Designing a minibinder against a bacterial MobA/MobL domain

The site on this bacterial MobA/MobL domain-containing protein posed a mixed chemical problem. An exposed strand offered backbone groups in need of hydrogen-bond partners, while the surrounding helices and loops mingled aromatic rings with charges. A binder had to cover the greasy surfaces without stranding the polar groups between them.

Target sequence: MNFMFGVLEREYAGRTNSAVEFATAKLQPVPAATEHVFVTAERAEVILPDGADDRFADPMVLAEEVDRAAVPGKPALLCYVTLYYPDVVRLHHAWSDARSFAAVLADRFDVATITALHAPHRAGSANPVHAHLLVAPRRLTALGLGQYEHMFCFPRGQRELARMWDEHRAALVRA

Starting binder, a helical protein of 63 residues: MKINMEMMRKLADYAKLSGEKKEAILKKTDELIKNHDWNGLDQYLMKLMKKYPEAWKKVIESN

The predicted pose of the binder on its target:
Amino acid sequence: MNFMFGVLEREYAGRTNSAVEFATAKLQPVPAATEHVFVTAERAEVILPDGADDRFADPMVLAEEVDRAAVPGKPALLCYVTLYYPDVVRLHHAWSDARSFAAVLADRFDVATITALHAPHRAGSANPVHAHLLVAPRRLTALGLGQYEHMFCFPRGQRELARMWDEHRAALVRA
Amino acid sequence: MKINMEMMRKLADYAKLSGEKKEAILKKTDELIKNHDWNGLDQYLMKLMKKYPEAWKKVIESN
Repeated sequence: MNFMFGVLEREYAGRTNSAVEFATAKLQPVPAATEHVFVTAERAEVILPDGADDRFADPMVLAEEVDRAAVPGKPALLCYVTLYYPDVVRLHHAWSDARSFAAVLADRFDVATITALHAPHRAGSANPVHAHLLVAPRRLTALGLGQYEHMFCFPRGQRELARMWDEHRAALVRA
Repeated sequence: MKINMEMMRKLADYAKLSGEKKEAILKKTDELIKNHDWNGLDQYLMKLMKKYPEAWKKVIESN
């Protein structure tokens, strides 16, 4: 099993969560050495759907807009998927694979994904290479964040995204 | 995060854990969420996935 799913909600146990804070944690798996280097993940890229404003290619701009435009009564801020690469030899293969899956989500659902690759072994961890896909669960068009995509908001999305991931992996093997 | 807590309840049930172990998992997960320790949560969930791989698979498939 090389797949994990979760949903960051705006409220939990009387406390408020933030897409900005959550995304920052995934972009900075280790503390930044200087104020001039914000991203400490091995790789990071926002994968945008067609029609999205290019300003959202900055992950913090996107995360800020998720927080700003959050709709009362719609609890989901981010769907977060983790893809594990325990047997990967080269980091760029894991990166290419993870970003291509994020592109499938953008093409199919018009959603943007903050994608970050972590290499815990470079910090002395035994944890495997993995990618975080932080999906803004709303269609992103020239008009901004719009309709919620329910697959990214509810537990049933876990099974469907796992199936899409399995299909994606199978297609890569045949290519 | 209510969805994530429900997933942990299912994980404990599918792994057939004692009530004490189930409560420990739920308490640890709740603490990490409340403290906004998002990278600590990642590490804990990876630990649980490694420890209970068949239960984790059942959680994924049950939805």

All structures and binding effects described here were computed, not measured in a laboratory. Each trial altered the best design so far, called the template. Substituted positions belong to the binder, and the residues they touched belong to the target.

Trial 1 changed methionine 1 to glutamate and glutamate 61 to asparagine. Met1 had packed against the target's Leu8, Tyr12 and Tyr80, whereas Glu61 had only grazed Arg159. The variant's predicted affinity was lower than the template's. Glu1 gained hydrogen bonds but left Tyr80 and sat near the target's Glu9, so charge repulsion may have contributed.

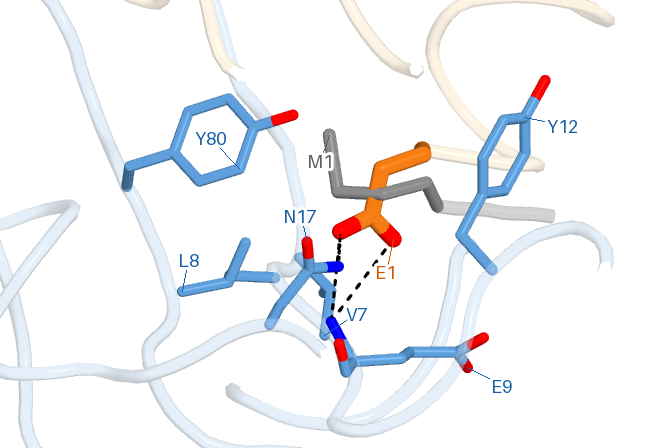
Methionine 1 to glutamate near the target's Leu8, Glu9, Tyr12 and Tyr80, with the old side chain gray, the new one orange and target residues blue. The close-ups each come from a single predicted structure, whose polar contacts are dashed; only those that persist from model to model count as bonds in the text.

Trial 2 changed asparagine 4 to glutamate and asparagine 63 to glutamate. Asn4 had hydrogen-bonded to the target's Val7 backbone and Tyr80, and Asn63 had rested on Pro155. The predicted effect on binding was an improvement, and this design became the template. Glu4 kept both bonds and added packing against Gly6 and Tyr80, while Glu63 formed a salt bridge with Arg159. Either could have helped.

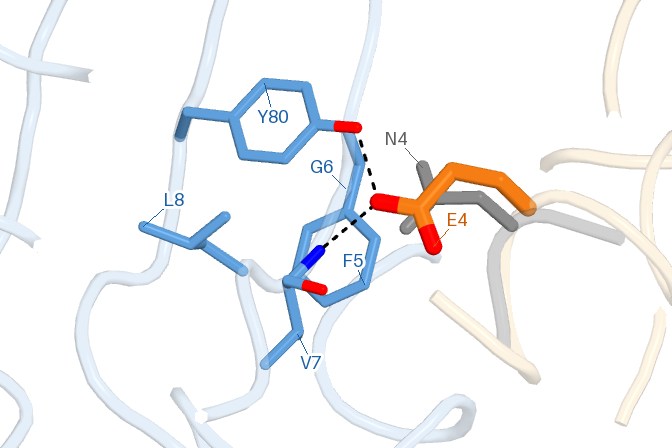
Asparagine 4 to glutamate beside the target's Gly6, Val7 and Tyr80.

Trial 3 changed leucine 45 to isoleucine and methionine 46 to arginine. In the third helix, Leu45 had touched the target's Met4, and Met46 had covered Tyr84, Asn127 and Pro128. The computed consequence was preserved binding, so the template stayed. Ile45 still reached Met4, and Arg46 lay against Tyr84 and Pro128, its hydrocarbon stem probably standing in for methionine.

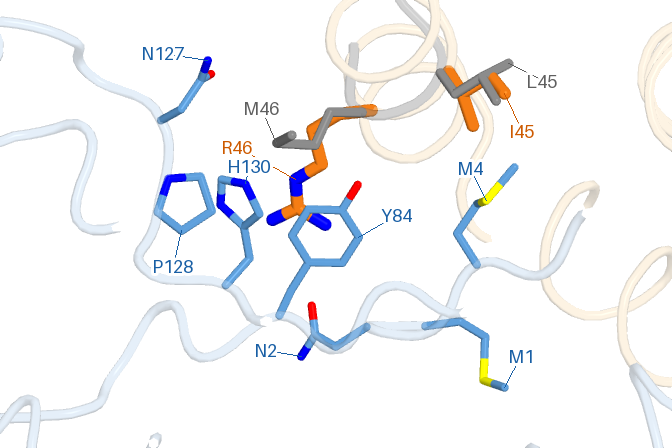
Methionine 46 to arginine and leucine 45 to isoleucine near the target's Met4, Tyr84 and Pro128.

Trial 4 changed lysine 34 to tyrosine, methionine 49 to leucine and glutamate 63 to methionine. The originals had met the target's Tyr12 and Arg15, Tyr84, and Arg159, respectively. This binder was predicted to grip worse than the template. Tyr34 traded Tyr12 for Ala13, Met63 could form no salt bridge, and the binder's Trp56 lost its bond to the Phe3 backbone. No single cause could be separated out.

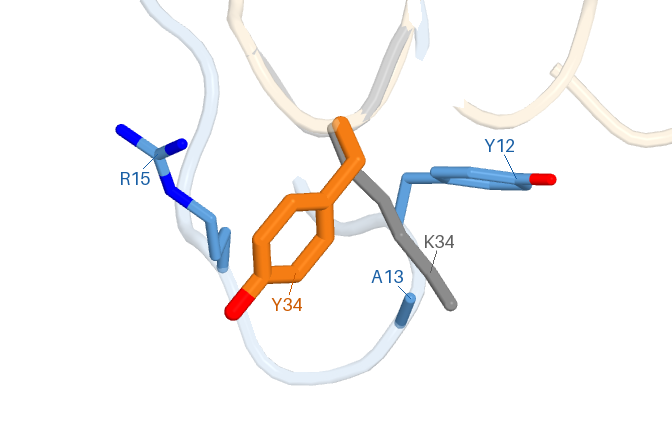
Lysine 34 to tyrosine beside the target's Tyr12, Ala13 and Arg15.

Trial 5 changed lysine 2 to threonine and tryptophan 38 to valine. The Lys2 backbone had bonded to the target's Glu9, and Trp38 had nestled among Leu8, Asn17, Glu21, Phe22 and Ala25. Predicted affinity fell far below the template's, and no reliable bound arrangement emerged. Valine was probably too small to replace the indole ring, although Thr2 may have shared the blame.

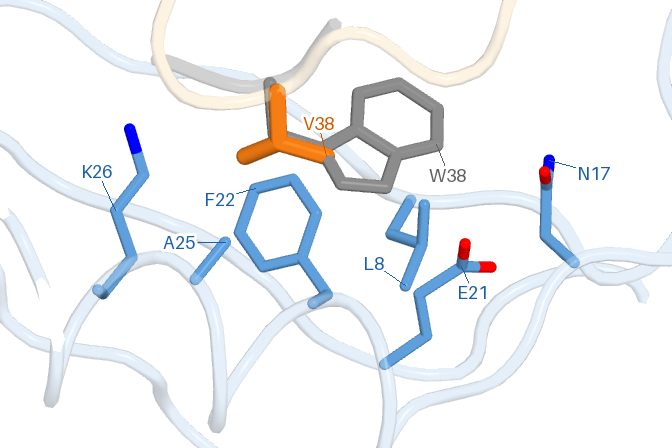
Tryptophan 38 to valine with the target's Leu8, Glu21, Phe22 and Ala25.

Trial 6 changed methionine 7 to glutamine and glutamate 63 to asparagine. Met7 had leaned on the target's Gln158, and Glu63 had paired with Arg159. The modelled effect on binding was neutral, leaving the template in place. The Gln7 amide bonded to Gln158 and the Phe5 backbone, while Asn63 returned to Pro155. Either the new bonds offset the lost salt bridge, or neither mattered much.

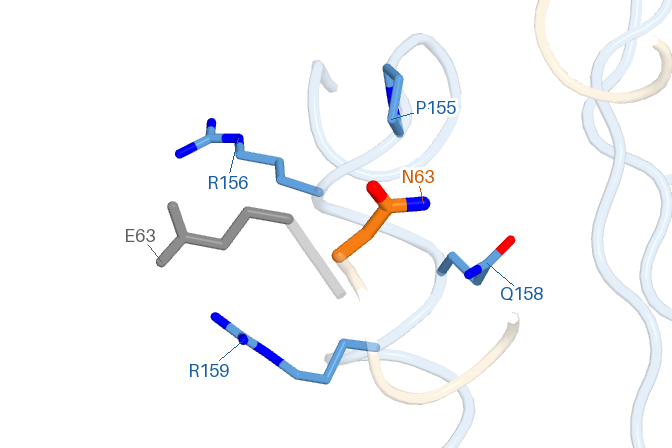
Glutamate 63 to asparagine near the target's Pro155 and Arg159.

Trial 7 changed isoleucine 3 to threonine, glutamate 4 to histidine and methionine 46 to alanine. Ile3 had contacted the target's Phe5, Val7, Phe154 and Pro155, Glu4 had bridged Val7 and Tyr80, and Met46 had covered the Tyr84 patch. The predicted consequence was greatly weakened binding. Thr3 retained only Pro155, His4 lost the bond to the Val7 backbone, and Ala46 hardly reached the target. The losses may have compounded.

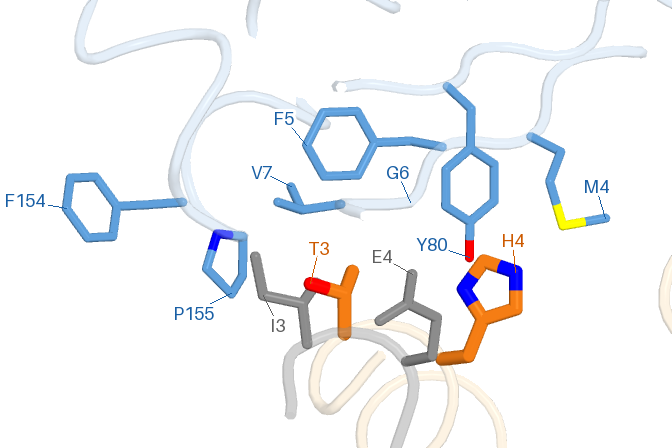
Isoleucine 3 to threonine and glutamate 4 to histidine near the target's Val7, Tyr80 and Pro155.

Trial 8 changed isoleucine 3 to tyrosine and glutamate 61 to tryptophan. Ile3 had occupied the hydrophobic patch around the target's Phe5 and Phe154, while Glu61 had skimmed Met1 and Arg159. The modelled grip was about the same, and the template stood. Tyr3 lost both phenylalanines, but Trp61 spread over the target's Met1, Arg159, Ala162 and Arg163, possibly compensating.

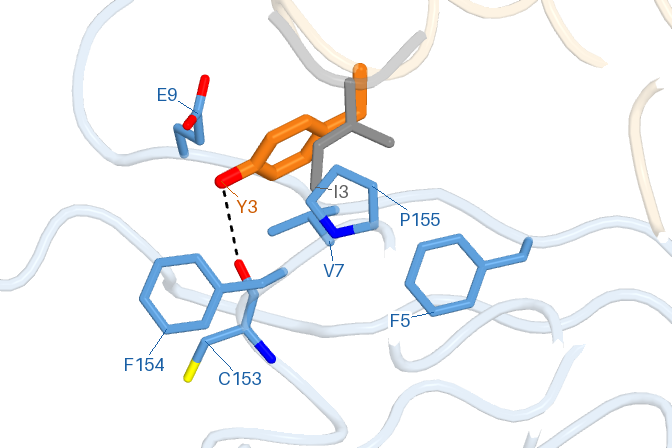
Isoleucine 3 to tyrosine among the target's Phe5, Val7, Phe154 and Pro155.

Trial 9 changed methionine 7 to glutamine, glutamate 31 to aspartate and glutamate 63 to asparagine. Met7 had touched the target's Gln158 and Glu63 its Arg159, while Glu31 had no lasting partner. Predicted affinity was similar to the template's, and nothing was carried forward. Gln7 repeated its bonds from trial 6, and Asp31 stayed clear of the target, which likely explained why it added nothing.

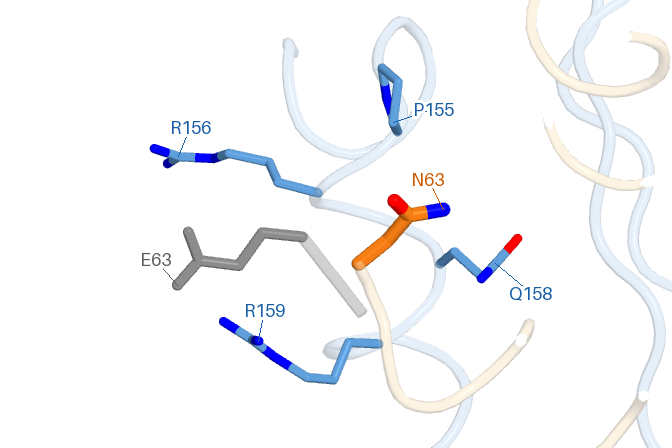
Glutamate 63 to asparagine beside the target's Pro155, Gln158 and Arg159.

Trial 10 changed methionine 7 to glutamine, methionine 46 to arginine and lysine 50 to phenylalanine. Met7 had contacted the target's Gln158, Met46 had covered the Tyr84 patch, and Lys50 had merely brushed the loop from Ala126 to Pro128. The predicted effect was an improvement, making this the new template. Gln7 bonded to Gln158 and the Phe5 backbone, Arg46 bonded to Asn127, and Phe50 packed against Tyr84 and Pro128. An aromatic ring plausibly suited those target rings better than lysine, but no variant isolated its contribution.

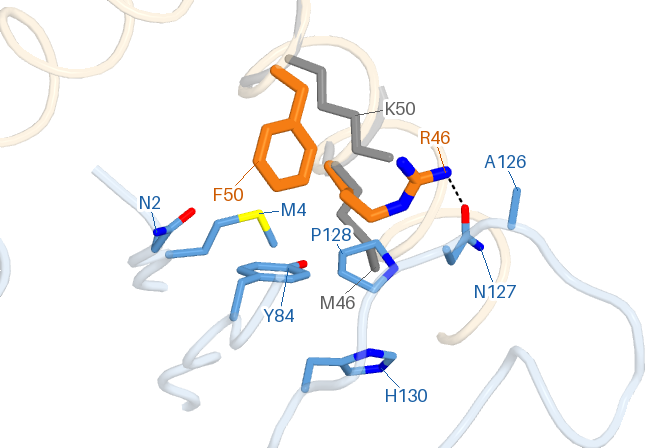
Methionine 46 to arginine and lysine 50 to phenylalanine by the target's Tyr84, Asn127 and Pro128.

Trial 11 changed methionine 1 to tryptophan, glutamate 4 to phenylalanine and asparagine 39 to glutamine. Met1 and Glu4 had held the target's strand around Val7 and the nearby Tyr80, and Asn39 had bonded to the Ala25 backbone. The computed consequence was severely weakened binding, with no trustworthy placement of the binder. Bulky rings may have crowded the strand, and phenylalanine could not supply glutamate's side-chain hydrogen bonding.

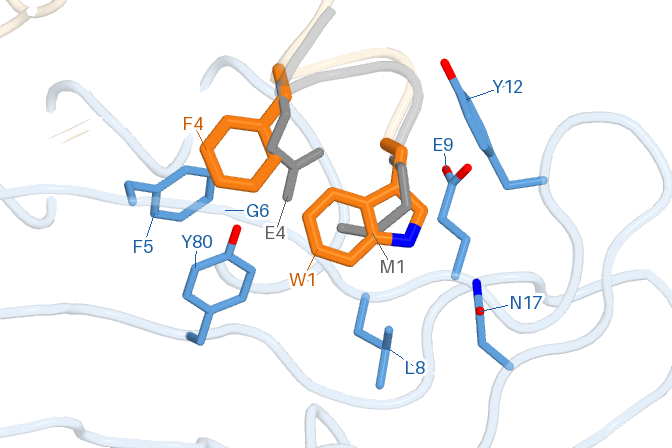
Methionine 1 to tryptophan and glutamate 4 to phenylalanine with the target's Gly6, Leu8 and Tyr80.

Trial 12 changed lysine 34 to leucine, lysine 57 to arginine and glutamate 63 to arginine. Lys34 had lain against the target's Tyr12 and Arg15, Lys57 against Met1, and Glu63, now without its salt bridge, against Pro155. The predicted grip was about the same, so the template remained. Leu34 kept Tyr12 and the backbone bond to Arg15, Arg57 kept Met1, and Arg63 made only glancing contact. Charge seemed dispensable at position 34.

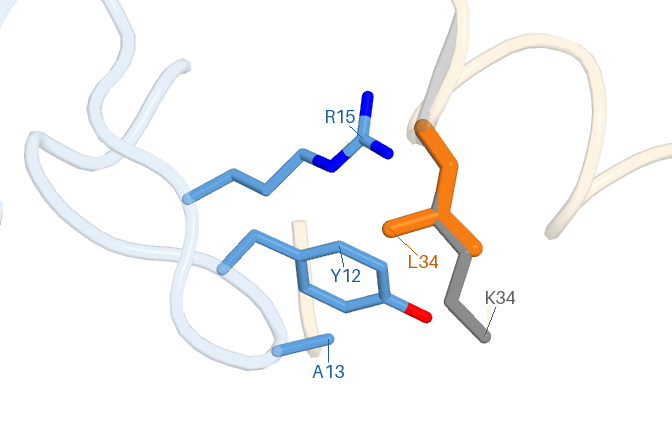
Lysine 34 to leucine beside the target's Tyr12 and Arg15.

Trial 13 changed isoleucine 33 to leucine and phenylalanine 50 to valine. Ile33 had touched the target's Tyr12, and Phe50 its Tyr84 and Pro128. Computed affinity was similar, and the template was retained. Leu33 preserved its contact, Val50 fell out of reach, and the binder's Arg46 found a bond to Asn2. The ring at position 50 thus appeared nonessential.

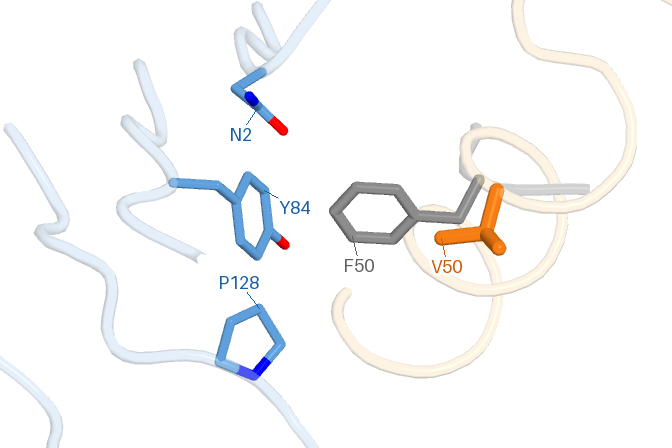
Phenylalanine 50 to valine near the target's Tyr84 and Pro128.

Trial 14 changed arginine 46 to lysine, phenylalanine 50 to leucine and glutamate 61 to aspartate. Arg46 and Phe50 had shared the target's Tyr84 and Pro128, with Arg46 also bonding to Asn127, while Glu61 had been peripheral. The predicted effect was a reduction in binding. Lys46 lost Asn127, Leu50 made no stable contact, and the binder's Trp38 parted from Glu21. Weakening neighboring contacts together may have been the cost.

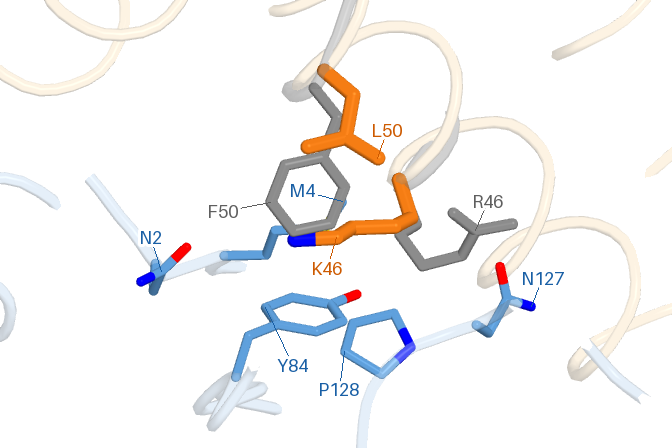
Arginine 46 to lysine and phenylalanine 50 to leucine near the target's Tyr84, Asn127 and Pro128.

Trial 15 changed isoleucine 3 to threonine and glutamate 63 to asparagine. Ile3 had sat among the target's Phe5, Val7, Phe154 and Pro155, and Glu63 beside Pro155. The modelled consequence was preserved binding, with no change of template. Thr3 held Phe5 and Pro155, and Asn63 shifted to Arg156. This tolerance suggested that threonine alone had not caused the drop in trial 7.

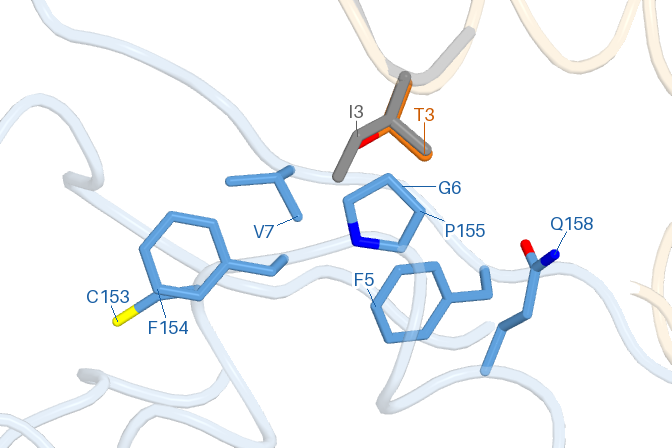
Isoleucine 3 to threonine among the target's Phe5, Val7, Phe154 and Pro155.

Trial 16 changed histidine 36 to lysine and arginine 46 to alanine. His36, in a loop, had bonded to the target's Asn17 and Glu21, and Arg46 had spanned Tyr84, Asn127 and Pro128. The binder was expected to grip about as well as the template, which was kept. Lys36 formed a salt bridge with Glu21 and bonded to the Thr16 backbone, while Ala46 touched only Tyr84. With both Thr3 and Ala46 now tolerated, His4 became the likelier culprit in trial 7.

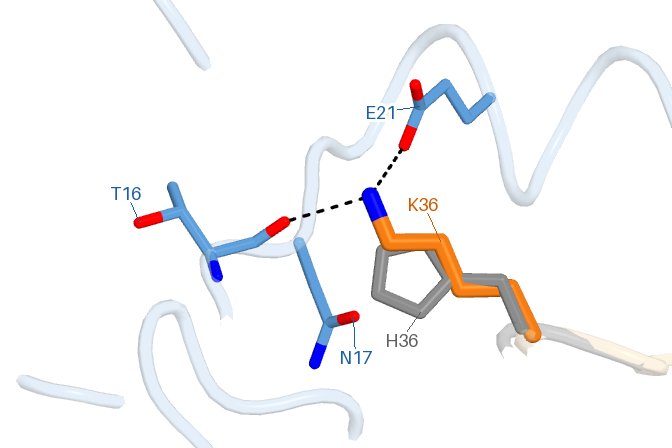
Histidine 36 to lysine beside the target's Thr16, Asn17 and Glu21.

Trial 17 changed glutamine 43 to methionine and arginine 46 to valine. Gln43 had scarcely reached the target's Asn127, to which Arg46 had bonded. Predicted affinity was similar, and the template held. Met43 remained marginal and Val46 touched only Tyr84, again suggesting that the Asn127 bond was optional.

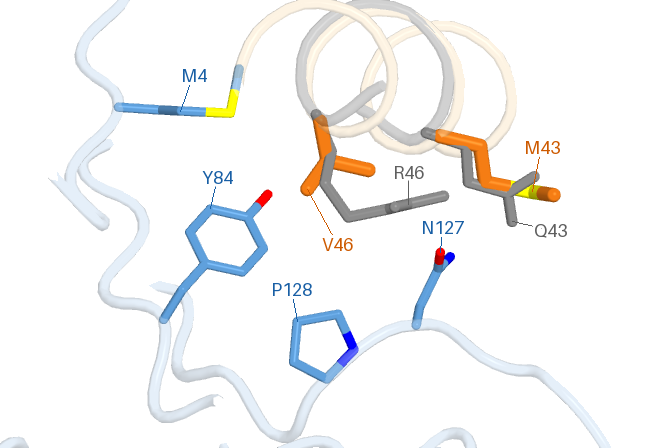
Arginine 46 to valine and glutamine 43 to methionine near the target's Tyr84 and Asn127.

Trial 18 changed tryptophan 38 to methionine and arginine 46 to threonine. Trp38 had filled the pocket around the target's Phe22 and bonded to Glu21, while Arg46 had covered the Tyr84 patch. The predicted effect was a large reduction in binding. Met38 reached only Phe22, Thr46 bonded to Tyr84, and the binder's first two residues lost their backbone bonds to Glu9. Since position 46 had accepted other small residues, losing the indole was the probable cause.

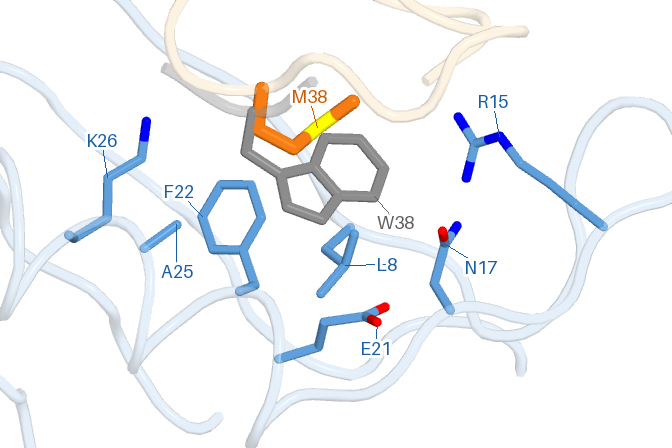
Tryptophan 38 to methionine among the target's Leu8, Glu21, Phe22 and Ala25.

The best design overall came from trial 10 and carried Glu4, Gln7, Arg46, Phe50 and Glu63. It was predicted to bind far better than the starting binder, with a confidently modelled interface.

Final sequence: MKIEMEQMRKLADYAKLSGEKKEAILKKTDELIKNHDWNGLDQYLRKLMFKYPEAWKKVIESE

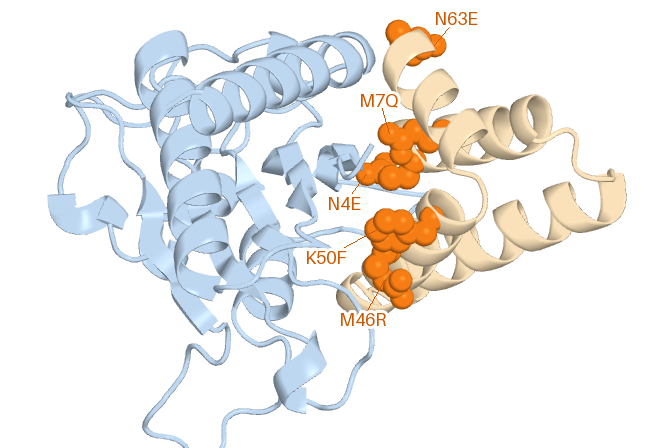
The final complex, with the target pale blue, the binder pale orange and side chains that differ from the start as orange spheres.

Taken together, the predictions favored a binder anchored in two places, although substitutions were always tested in combination. One anchor was tryptophan at position 38, broad enough to span the target's Leu8, Phe22 and Ala25 and able to donate a hydrogen bond to Glu21. The other was the binder's amino terminus, with a flexible, hydrophobic methionine at position 1 and a glutamate at position 4 linking the target's Val7 backbone to Tyr80.

Around these anchors, the favored design placed a hydrogen-bonding amide at binder position 7, nonpolar packing against the target's Tyr12 at 33 and 34, a hydrogen-bond donor facing Glu21 at 36, and arginine and phenylalanine over Tyr84 at 46 and 50. Positions 3, 46, 50 and 63 each tolerated quite different side chains. The predictions argued against shrinking Trp38, placing an acid or a bulky ring at position 1, putting a ring at position 4, or trimming positions 46 and 50 together.